Q: A loop glycine offers its bare backbone at this site on 4a-hydroxytetrahydrobiopterin dehydratase from Trebonia sp.

The target is: MDKLTSQQVTAELGTTPGWDVADGQLTRTVTRKDFRDALLYVNAIGYLAEQANHHPDIAITSWNKVTLHLVTHSAGGLTAKDFALARQISELG

The starting nanobody is: QVQLVESGGGLVQAGGSLRLSCAASGSVFNIRLMGWYRQAPGKQRELVAAIISSGTITYADSVKGRFTLSRDNAKNTVYLQMNSLKPEDTAVYYCNVNLDGVYWGQGTQVTVSS

Here is the predicted structure of the unmutated complex.
Amino acid sequence: MDKLTSQQVTAELGTTPGWDVADGQLTRTVTRKDFRDALLYVNAIGYLAEQANHHPDIAITSWNKVTLHLVTHSAGGLTAKDFALARQISELG
Amino acid sequence: QVQLVESGGGLVQAGGSLRLSCAASGSVFNIRLMGWYRQAPGKQRELVAAIISSGTITYADSVKGRFTLSRDNAKNTVYLQMNSLKPEDTAVYYCNVNLDGVYWGQGTQVTVSS
């Protein structure tokens, strides 16, 4: 999987709901209803990540805030793999 | 809901200029990307220029040096200044906004005559 150019990243970002790019990584931060909802959201993301064999950094902070980071370390940047998983995660809500 | 209001398209001679604008209104919070795509007949929609939340602006290679994207954060508005227009720039130009979802304008026709 090849590293995307800046133009490709921006184009992909335009069709990837609710994600941003910071420090060369895809990022998403969402505030969930409560801790239970945040934990269930993280578990759903874990399932998607295992199915894709591609794993974001995941953090729950402030009891209901979930922060996600995606990058393809082996490519040294963002790839189509990052955007595909990001879009699946966006579908969770 | 989010509403996008596009303006500034039209017919212009080659070498001329146009300025497009797109204002986002409604439940507009945490804008992650604002920009412009275009689609010529029989072609796929392509990125023209976009600005992301960091302020970084990206241009398609075909428009670099001729088009300038700018943003008015107070009005949630982006402007595309299109100079040195060529017939190849003829397309429908679509405003694109990434928030909690992806939003597209209705499109504005830009026609560049020889």
């Amino acid at each position: 999987m090849d590293k995307l150019t800046s133009q490709q990243v921006t184009a992909e970002l335009g069709t990837t709901p609710g994600w941003d790019v910071a420090d060369g990584q895809l990022t998403r931060t969402v505030t969930r209803k409560d801790f239970r909802d945040a934990l269930l959201y993280v578990n759903a993301i874990g399932y998607l990540a295992e199915q894709a064999n591609h794993h974001p950094d995941i953090a729950i902070t402030s009891w209901n805030k979930v922060t996600l980071h995606l990058v393809t370390h082996s490519a040294g940047g963002l790839t189509a793999k990052d955007f595909a998983l990001a879009r699946q995660i966006s579908e969770l809500g | 809901q989010v509403q996008l209001v596009e303006s500034g398209g039209g017919l212009v001679q080659a070498g001329g200029s146009l300025r497009l604008s797109c204002a986002a209104s409604g439940s507009v919070f945490n804008i992650r990307l604002m920009g412009w795509y275009r689609q010529a007949p029989g072609k796929q929609r392509e990125l023209v220029a976009a600005i992301i939340s960091s302020g970084t602006i990206t241009y398609a290679d075909s428009v670099k040096g001729r088009f300038t994207l700018s943003r008015d954060n107070a009005k949630n508005t982006v402007y595309l200044q299109m100079n040195s227009l060529k017939p190849e720039d003829t397309a429908v130009y679509y405003c694109n906004v990434n928030l909690d979802g992806v939003y597209w304008g209705q499109g504005t026709q830009v026609t560049v005559s020889s």

How do they meet?

A: Every structure and outcome here is computed, with no binding measurements behind it. That glycine, target Gly18, hydrogen-bonds with binder Arg32, Asn98 and the backbone of Leu99, while binder Leu33 rests on the adjoining helix. Numbering is sequential along each chain, not an antibody scheme. Each trial changes the parent sequence, meaning the best binder so far.

Q: Is predicted binding preserved, improved or reduced following I52V and V102I?

A: Preserved, and the parent sequence stays. In CDR3, Ile102 covers target Gly14, Thr15 and Pro17 just as valine does. Binder position 52 only grazes the target either way.

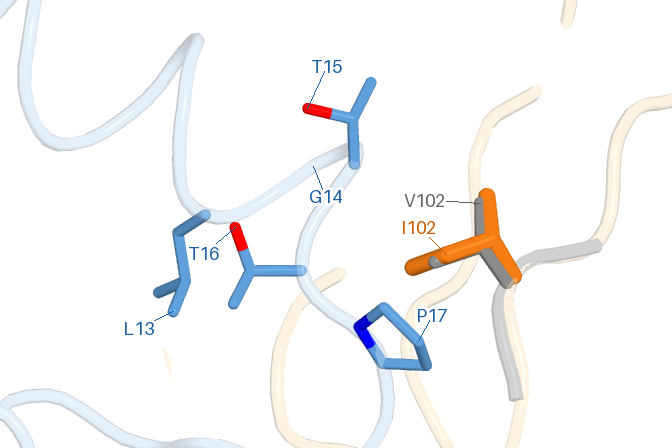
V102I is shown with the old side chain gray, the new one orange, and target Leu13 through Pro17 blue. Throughout, dashed lines are the polar contacts of just the one model drawn; the text follows the consensus of the predictions, so the two can differ.

Q: If built, would S53E beat the parent sequence?

A: Probably not; it is predicted to fall far short. Ser53 in CDR2 hydrogen-bonds to target Asp20, whereas the variant has no reliable placement. Repulsion between neighboring acids is a likely cause.

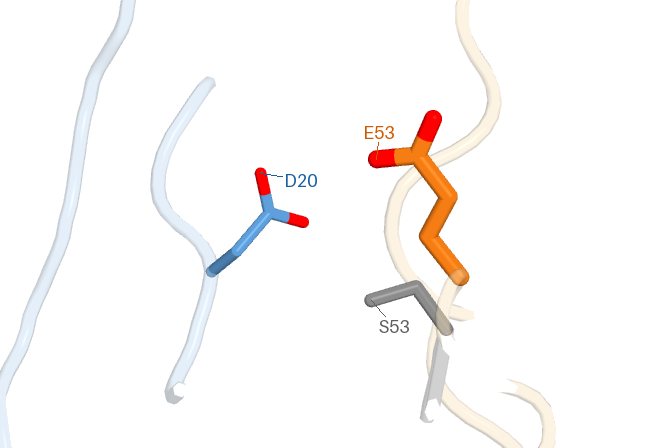
S53E is shown beside target Asp20.

Q: Do L33I and D100W make the binder stick better?

A: No, predicted binding is far worse, with no dependable pose. Binder Leu33 lies against target Leu13 and Gly14, while Asp100 skims Pro17 and Gly18. Either isoleucine's branching or tryptophan's bulk could be responsible.

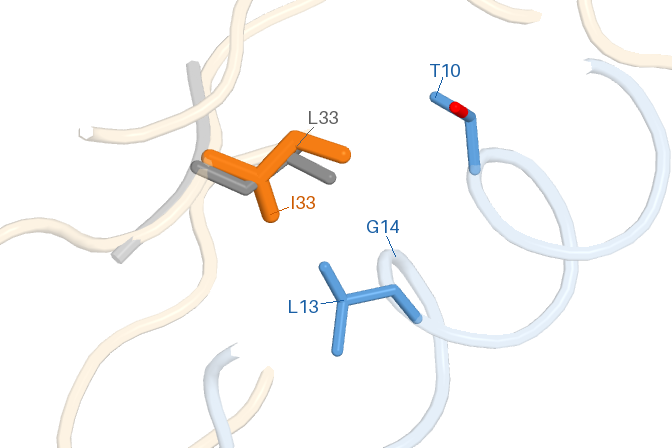
L33I appears with target Thr10, Leu13 and Gly14.

Q: Will L99D let the binder engage more strongly?

A: No, about as strongly in the model, so it is not kept. Position 99 loses its backbone hydrogen bond to target Gly18, but binder Tyr59 and Asp61 gain bonds to target Gln7, perhaps compensating.

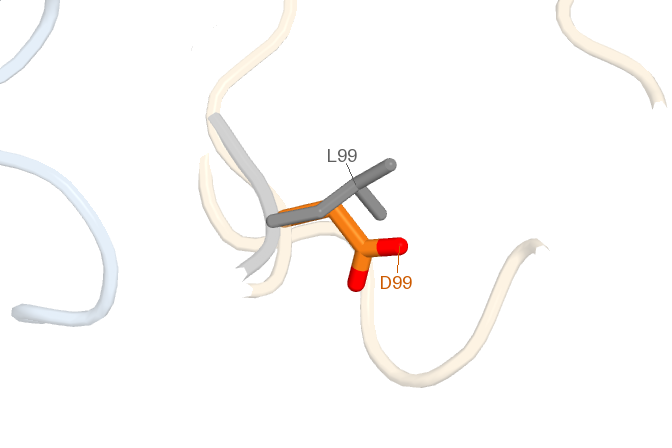
L99D is shown with no target residue near enough to draw.

Q: True or false: Y59F with L99W strengthens binding.

A: False; predicted binding weakens. The Phe59 backbone and binder Asp61 gain hydrogen bonds to target Gln7, but Trp99 loses the Gly18 bond, and binder Leu47 leaves target Ala11. Neither change can be blamed alone.

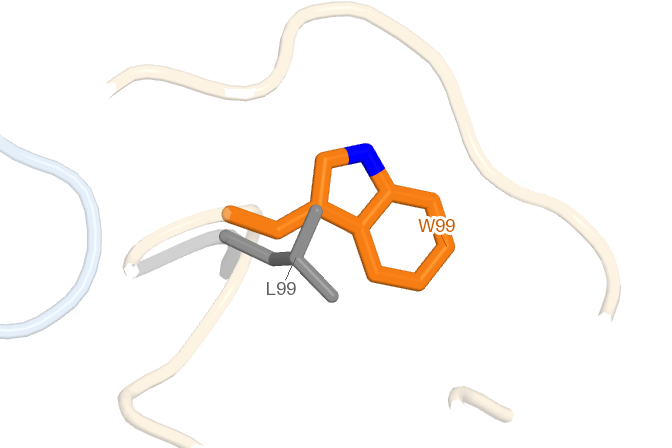
L99W appears without any target residue in range.

Q: What happens to binding following S53R and D100E?

A: It is predicted to improve, and both changes enter the parent sequence. Arg53 replaces serine's hydrogen bond to target Asp20 with a salt bridge. Glu100, longer than the aspartate that only skims the loop, forms another with target Arg28. Binder Arg32 also bridges to Asp20, and Asp61 bonds to target Gln7. Matching charges plausibly explains the gain, though the two changes share the credit.

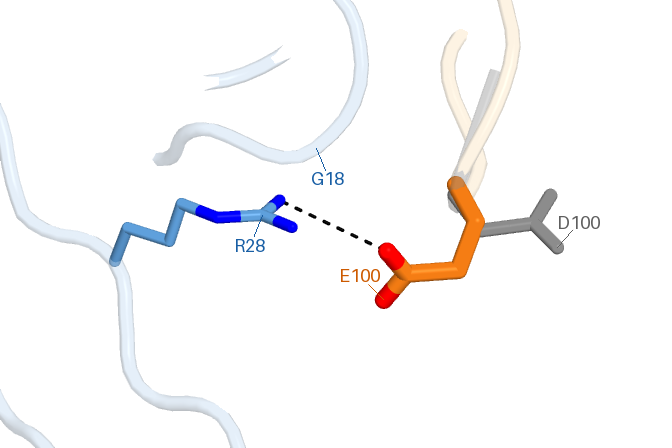
D100E is shown with target Gly18 and Arg28.

Q: Would a variant with L33Y and V102K beat this parent sequence?

A: Probably not; the prediction is far worse. Tyr33 keeps leucine's contacts and adds packing and a hydrogen bond at target Thr10, but Lys102 gives up Gly14 and Thr15, retaining only Pro17. Although binder Asn98 gains contacts, Arg32 loses its hold on target Gly18 and Trp19. The additions apparently cannot offset the losses.

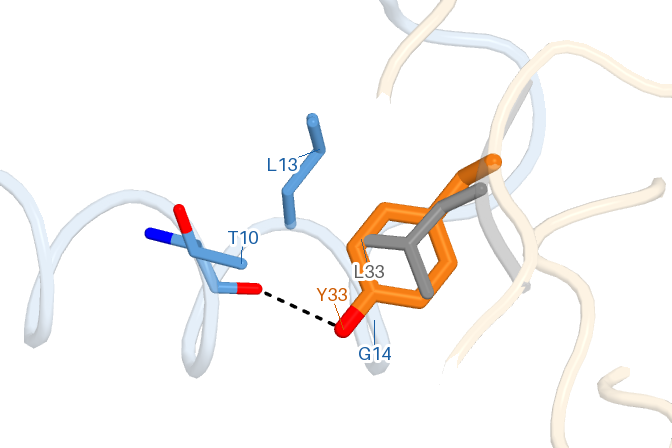
L33Y is drawn beside target Thr10, Leu13 and Gly14.

Q: In your view, do L33V and N98D improve binding?

A: No, they make it far worse in the prediction, and no trustworthy complex emerges. Binder Asn98 hydrogen-bonds to the backbone of target Leu13, Thr16 and Gly18. Aspartate cannot donate hydrogen bonds as that amide does, and valine may be too short to reach the helix.

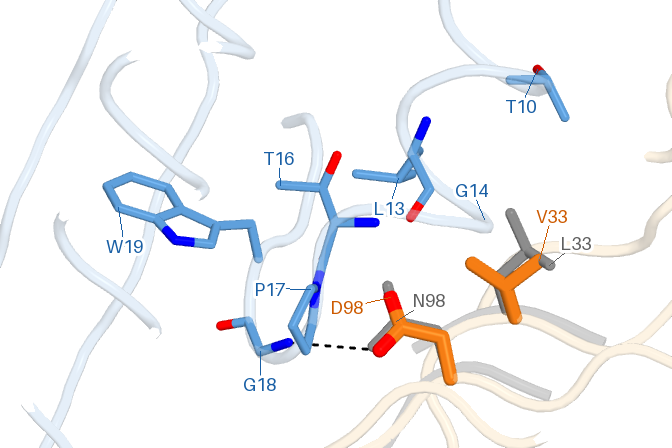
N98D and L33V appear with target residues including Leu13, Thr16 and Gly18.

Q: Will L99F give stronger engagement?

A: No, it is expected to be much weaker. Phe99 keeps the backbone bond to target Gly18, but neighboring Glu100 loses its salt bridge with target Arg28. The ring may disturb how CDR3 presents that glutamate.

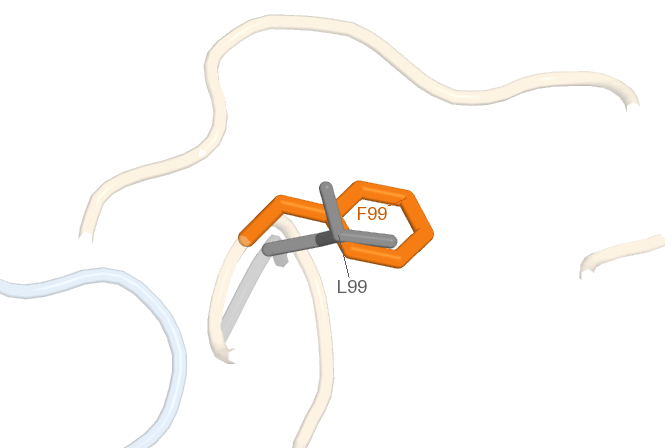
L99F is shown with no target residue close by.

Q: True or false: N98R with L99I strengthens binding.

A: False; modelled binding is far weaker, and the placement is uncertain. In the parent sequence, both positions hydrogen-bond to the target backbone. Arginine is probably too long for asparagine's niche, though isoleucine may contribute.

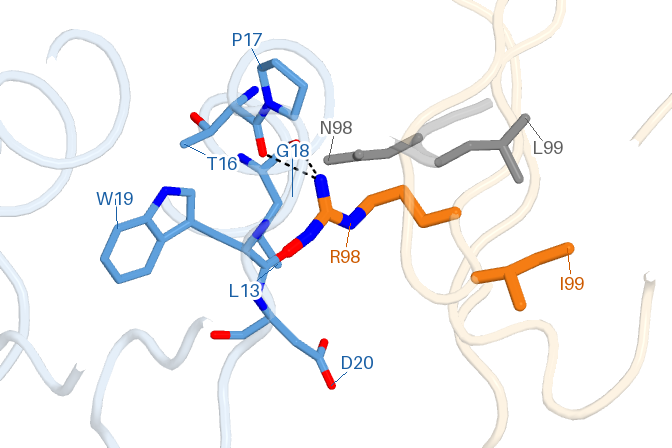
N98R and L99I appear with target Leu13 and Thr16 through Asp20.

Q: Is binding preserved, improved or reduced following L99E and G101Y?

A: Improved, by prediction, and both join the parent sequence. Glu99 keeps leucine's backbone bond to target Gly18, and Tyr101, like glycine, merely brushes Pro17. These contacts do not explain the gain.

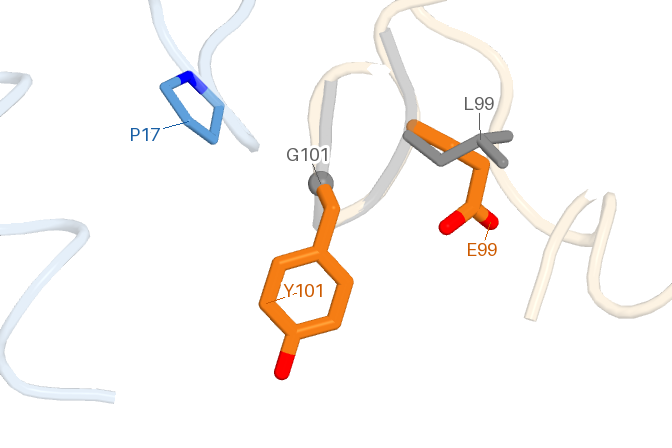
L99E and G101Y are shown with target Pro17.

Q: Assuming L33M were built, would it beat the parent sequence?

A: Most likely, yes, according to the model, so it carries forward. Met33 retains target Leu13 and Gly14 and also reaches Thr10, while binder Tyr37 gains packing against target Ala11. A flexible, unbranched side chain may follow the helix surface better.

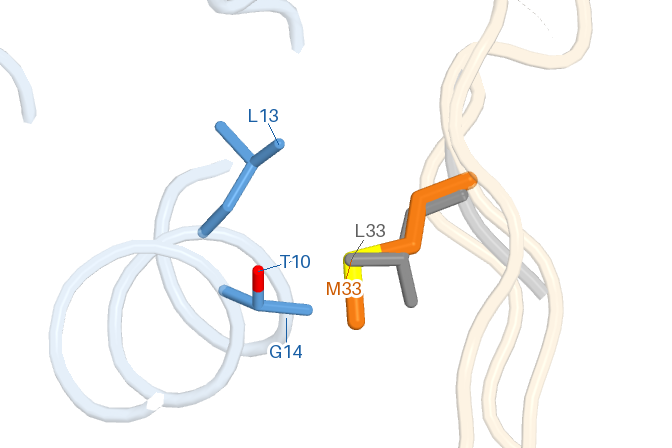
L33M is drawn against target Thr10, Leu13 and Gly14.

Q: Do I52K and N98R make the binder stick better?

A: No, predicted binding is far worse, with no settled pose. Lysine puts a charge where Ile52 grazes nonpolar target Leu13 and Val21, and arginine again removes the amide that bonds to the target backbone. Both N98R variants fare badly, casting suspicion on it without isolating it.

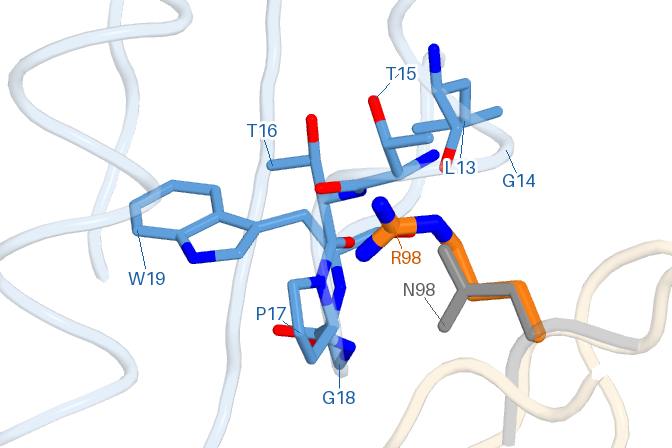
N98R is overlaid on the parent sequence's pose beside target Leu13 through Trp19.

Q: Will M33E and Y101L let it engage more strongly?

A: No, far less strongly in the model, which cannot place the binder reliably. Met33 covers target Thr10, Leu13 and Gly14, whereas Tyr101 hardly meets Pro17. Burying a charge against the helix seems the likelier problem, but Y101L is not cleared.

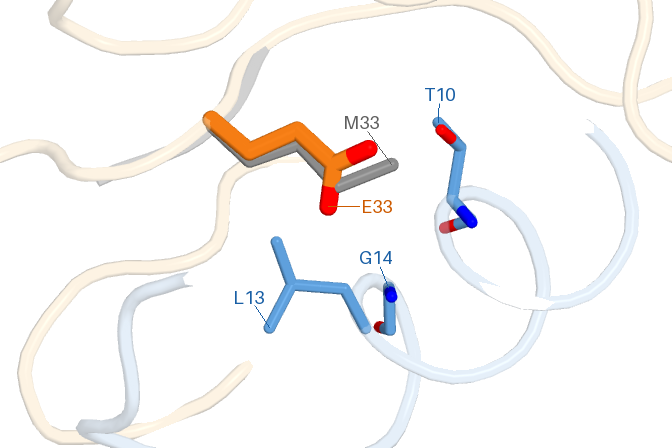
M33E is overlaid on the parent sequence's pose beside target Thr10, Leu13 and Gly14.

Q: True or false: R32S with N98S strengthens binding.

A: False; computed binding drops sharply. Ser32 bonds to the backbone of target Trp19 but lacks arginine's Asp20 salt bridge and Gly18 bond. Ser98 keeps the bond to target Leu13 and touches Gly14, but loses Thr16 and Gly18. Binder Met33 also slips off Thr10. Serine seems too short to span the same partners.

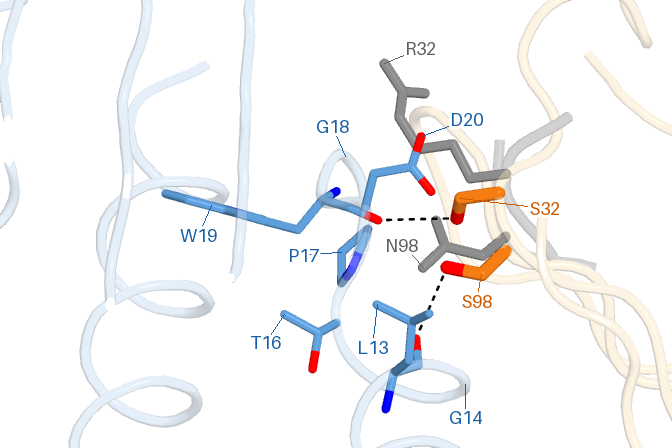
N98S and R32S appear with target residues including Leu13, Gly18 and Asp20.

Q: How does binding fare following I52L?

A: It is predicted to be preserved, and the parent sequence stays. Isoleucine grazes target Leu13 and Val21, leucine only Leu13. Binder Arg53 loses its packing against Asp20, at little apparent cost.

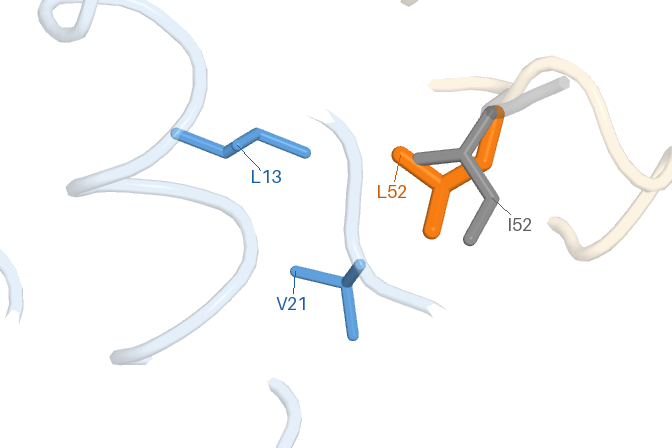
I52L is shown near target Leu13 and Val21.

Q: Would V102P outdo the parent sequence?

A: Probably not; it is predicted to fall far short, with no credible pose. Val102 covers target Gly14, Thr15 and Pro17. Proline restricts the backbone and removes its amide hydrogen, which may distort CDR3.

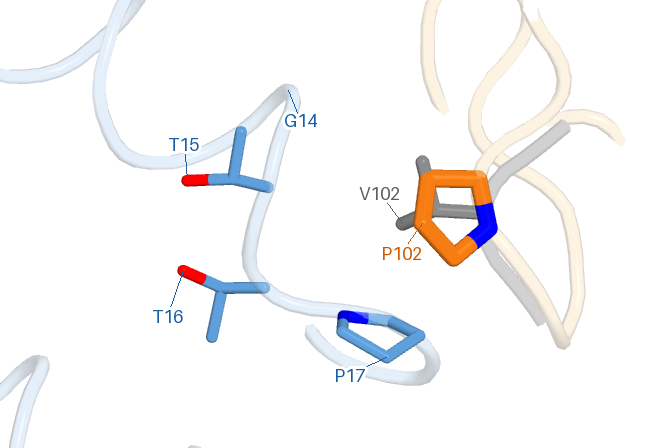
V102P appears with target Gly14 through Pro17.

Q: Which design comes out best overall?

A: The one carrying L33M, S53R, L99E, D100E and G101Y, predicted to bind far better than the start, with a confidently modelled interface.

Its sequence is: QVQLVESGGGLVQAGGSLRLSCAASGSVFNIRMMGWYRQAPGKQRELVAAIIRSGTITYADSVKGRFTLSRDNAKNTVYLQMNSLKPEDTAVYYCNVNEEYVYWGQGTQVTVSS

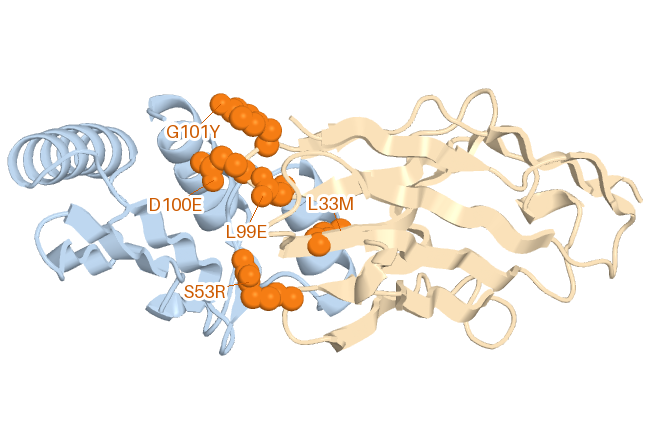
The whole complex shows the target pale blue, the binder pale orange, and the changed side chains as orange spheres.

Q: What does this target want from a binder?

A: The predictions favor hydrogen bonds to its exposed backbone, especially from binder Asn98 and Arg32, supported by Tyr37, Asn96 and the backbone at 99. They favor complementary charges, with Arg32 and Arg53 facing target Asp20, and Glu100 facing target Arg28. For packing, they prefer flexible, nonpolar methionine at binder position 33 and valine or isoleucine at 102, while 52 tolerates similar aliphatic residues.

They disfavor glutamate at 53, aromatic rings at 99 and proline at 102. On the less certain evidence of paired changes, they also discourage replacing Arg32 or Asn98, placing lysine at 102, or giving position 33 an acid, a ring or a branch next to the backbone.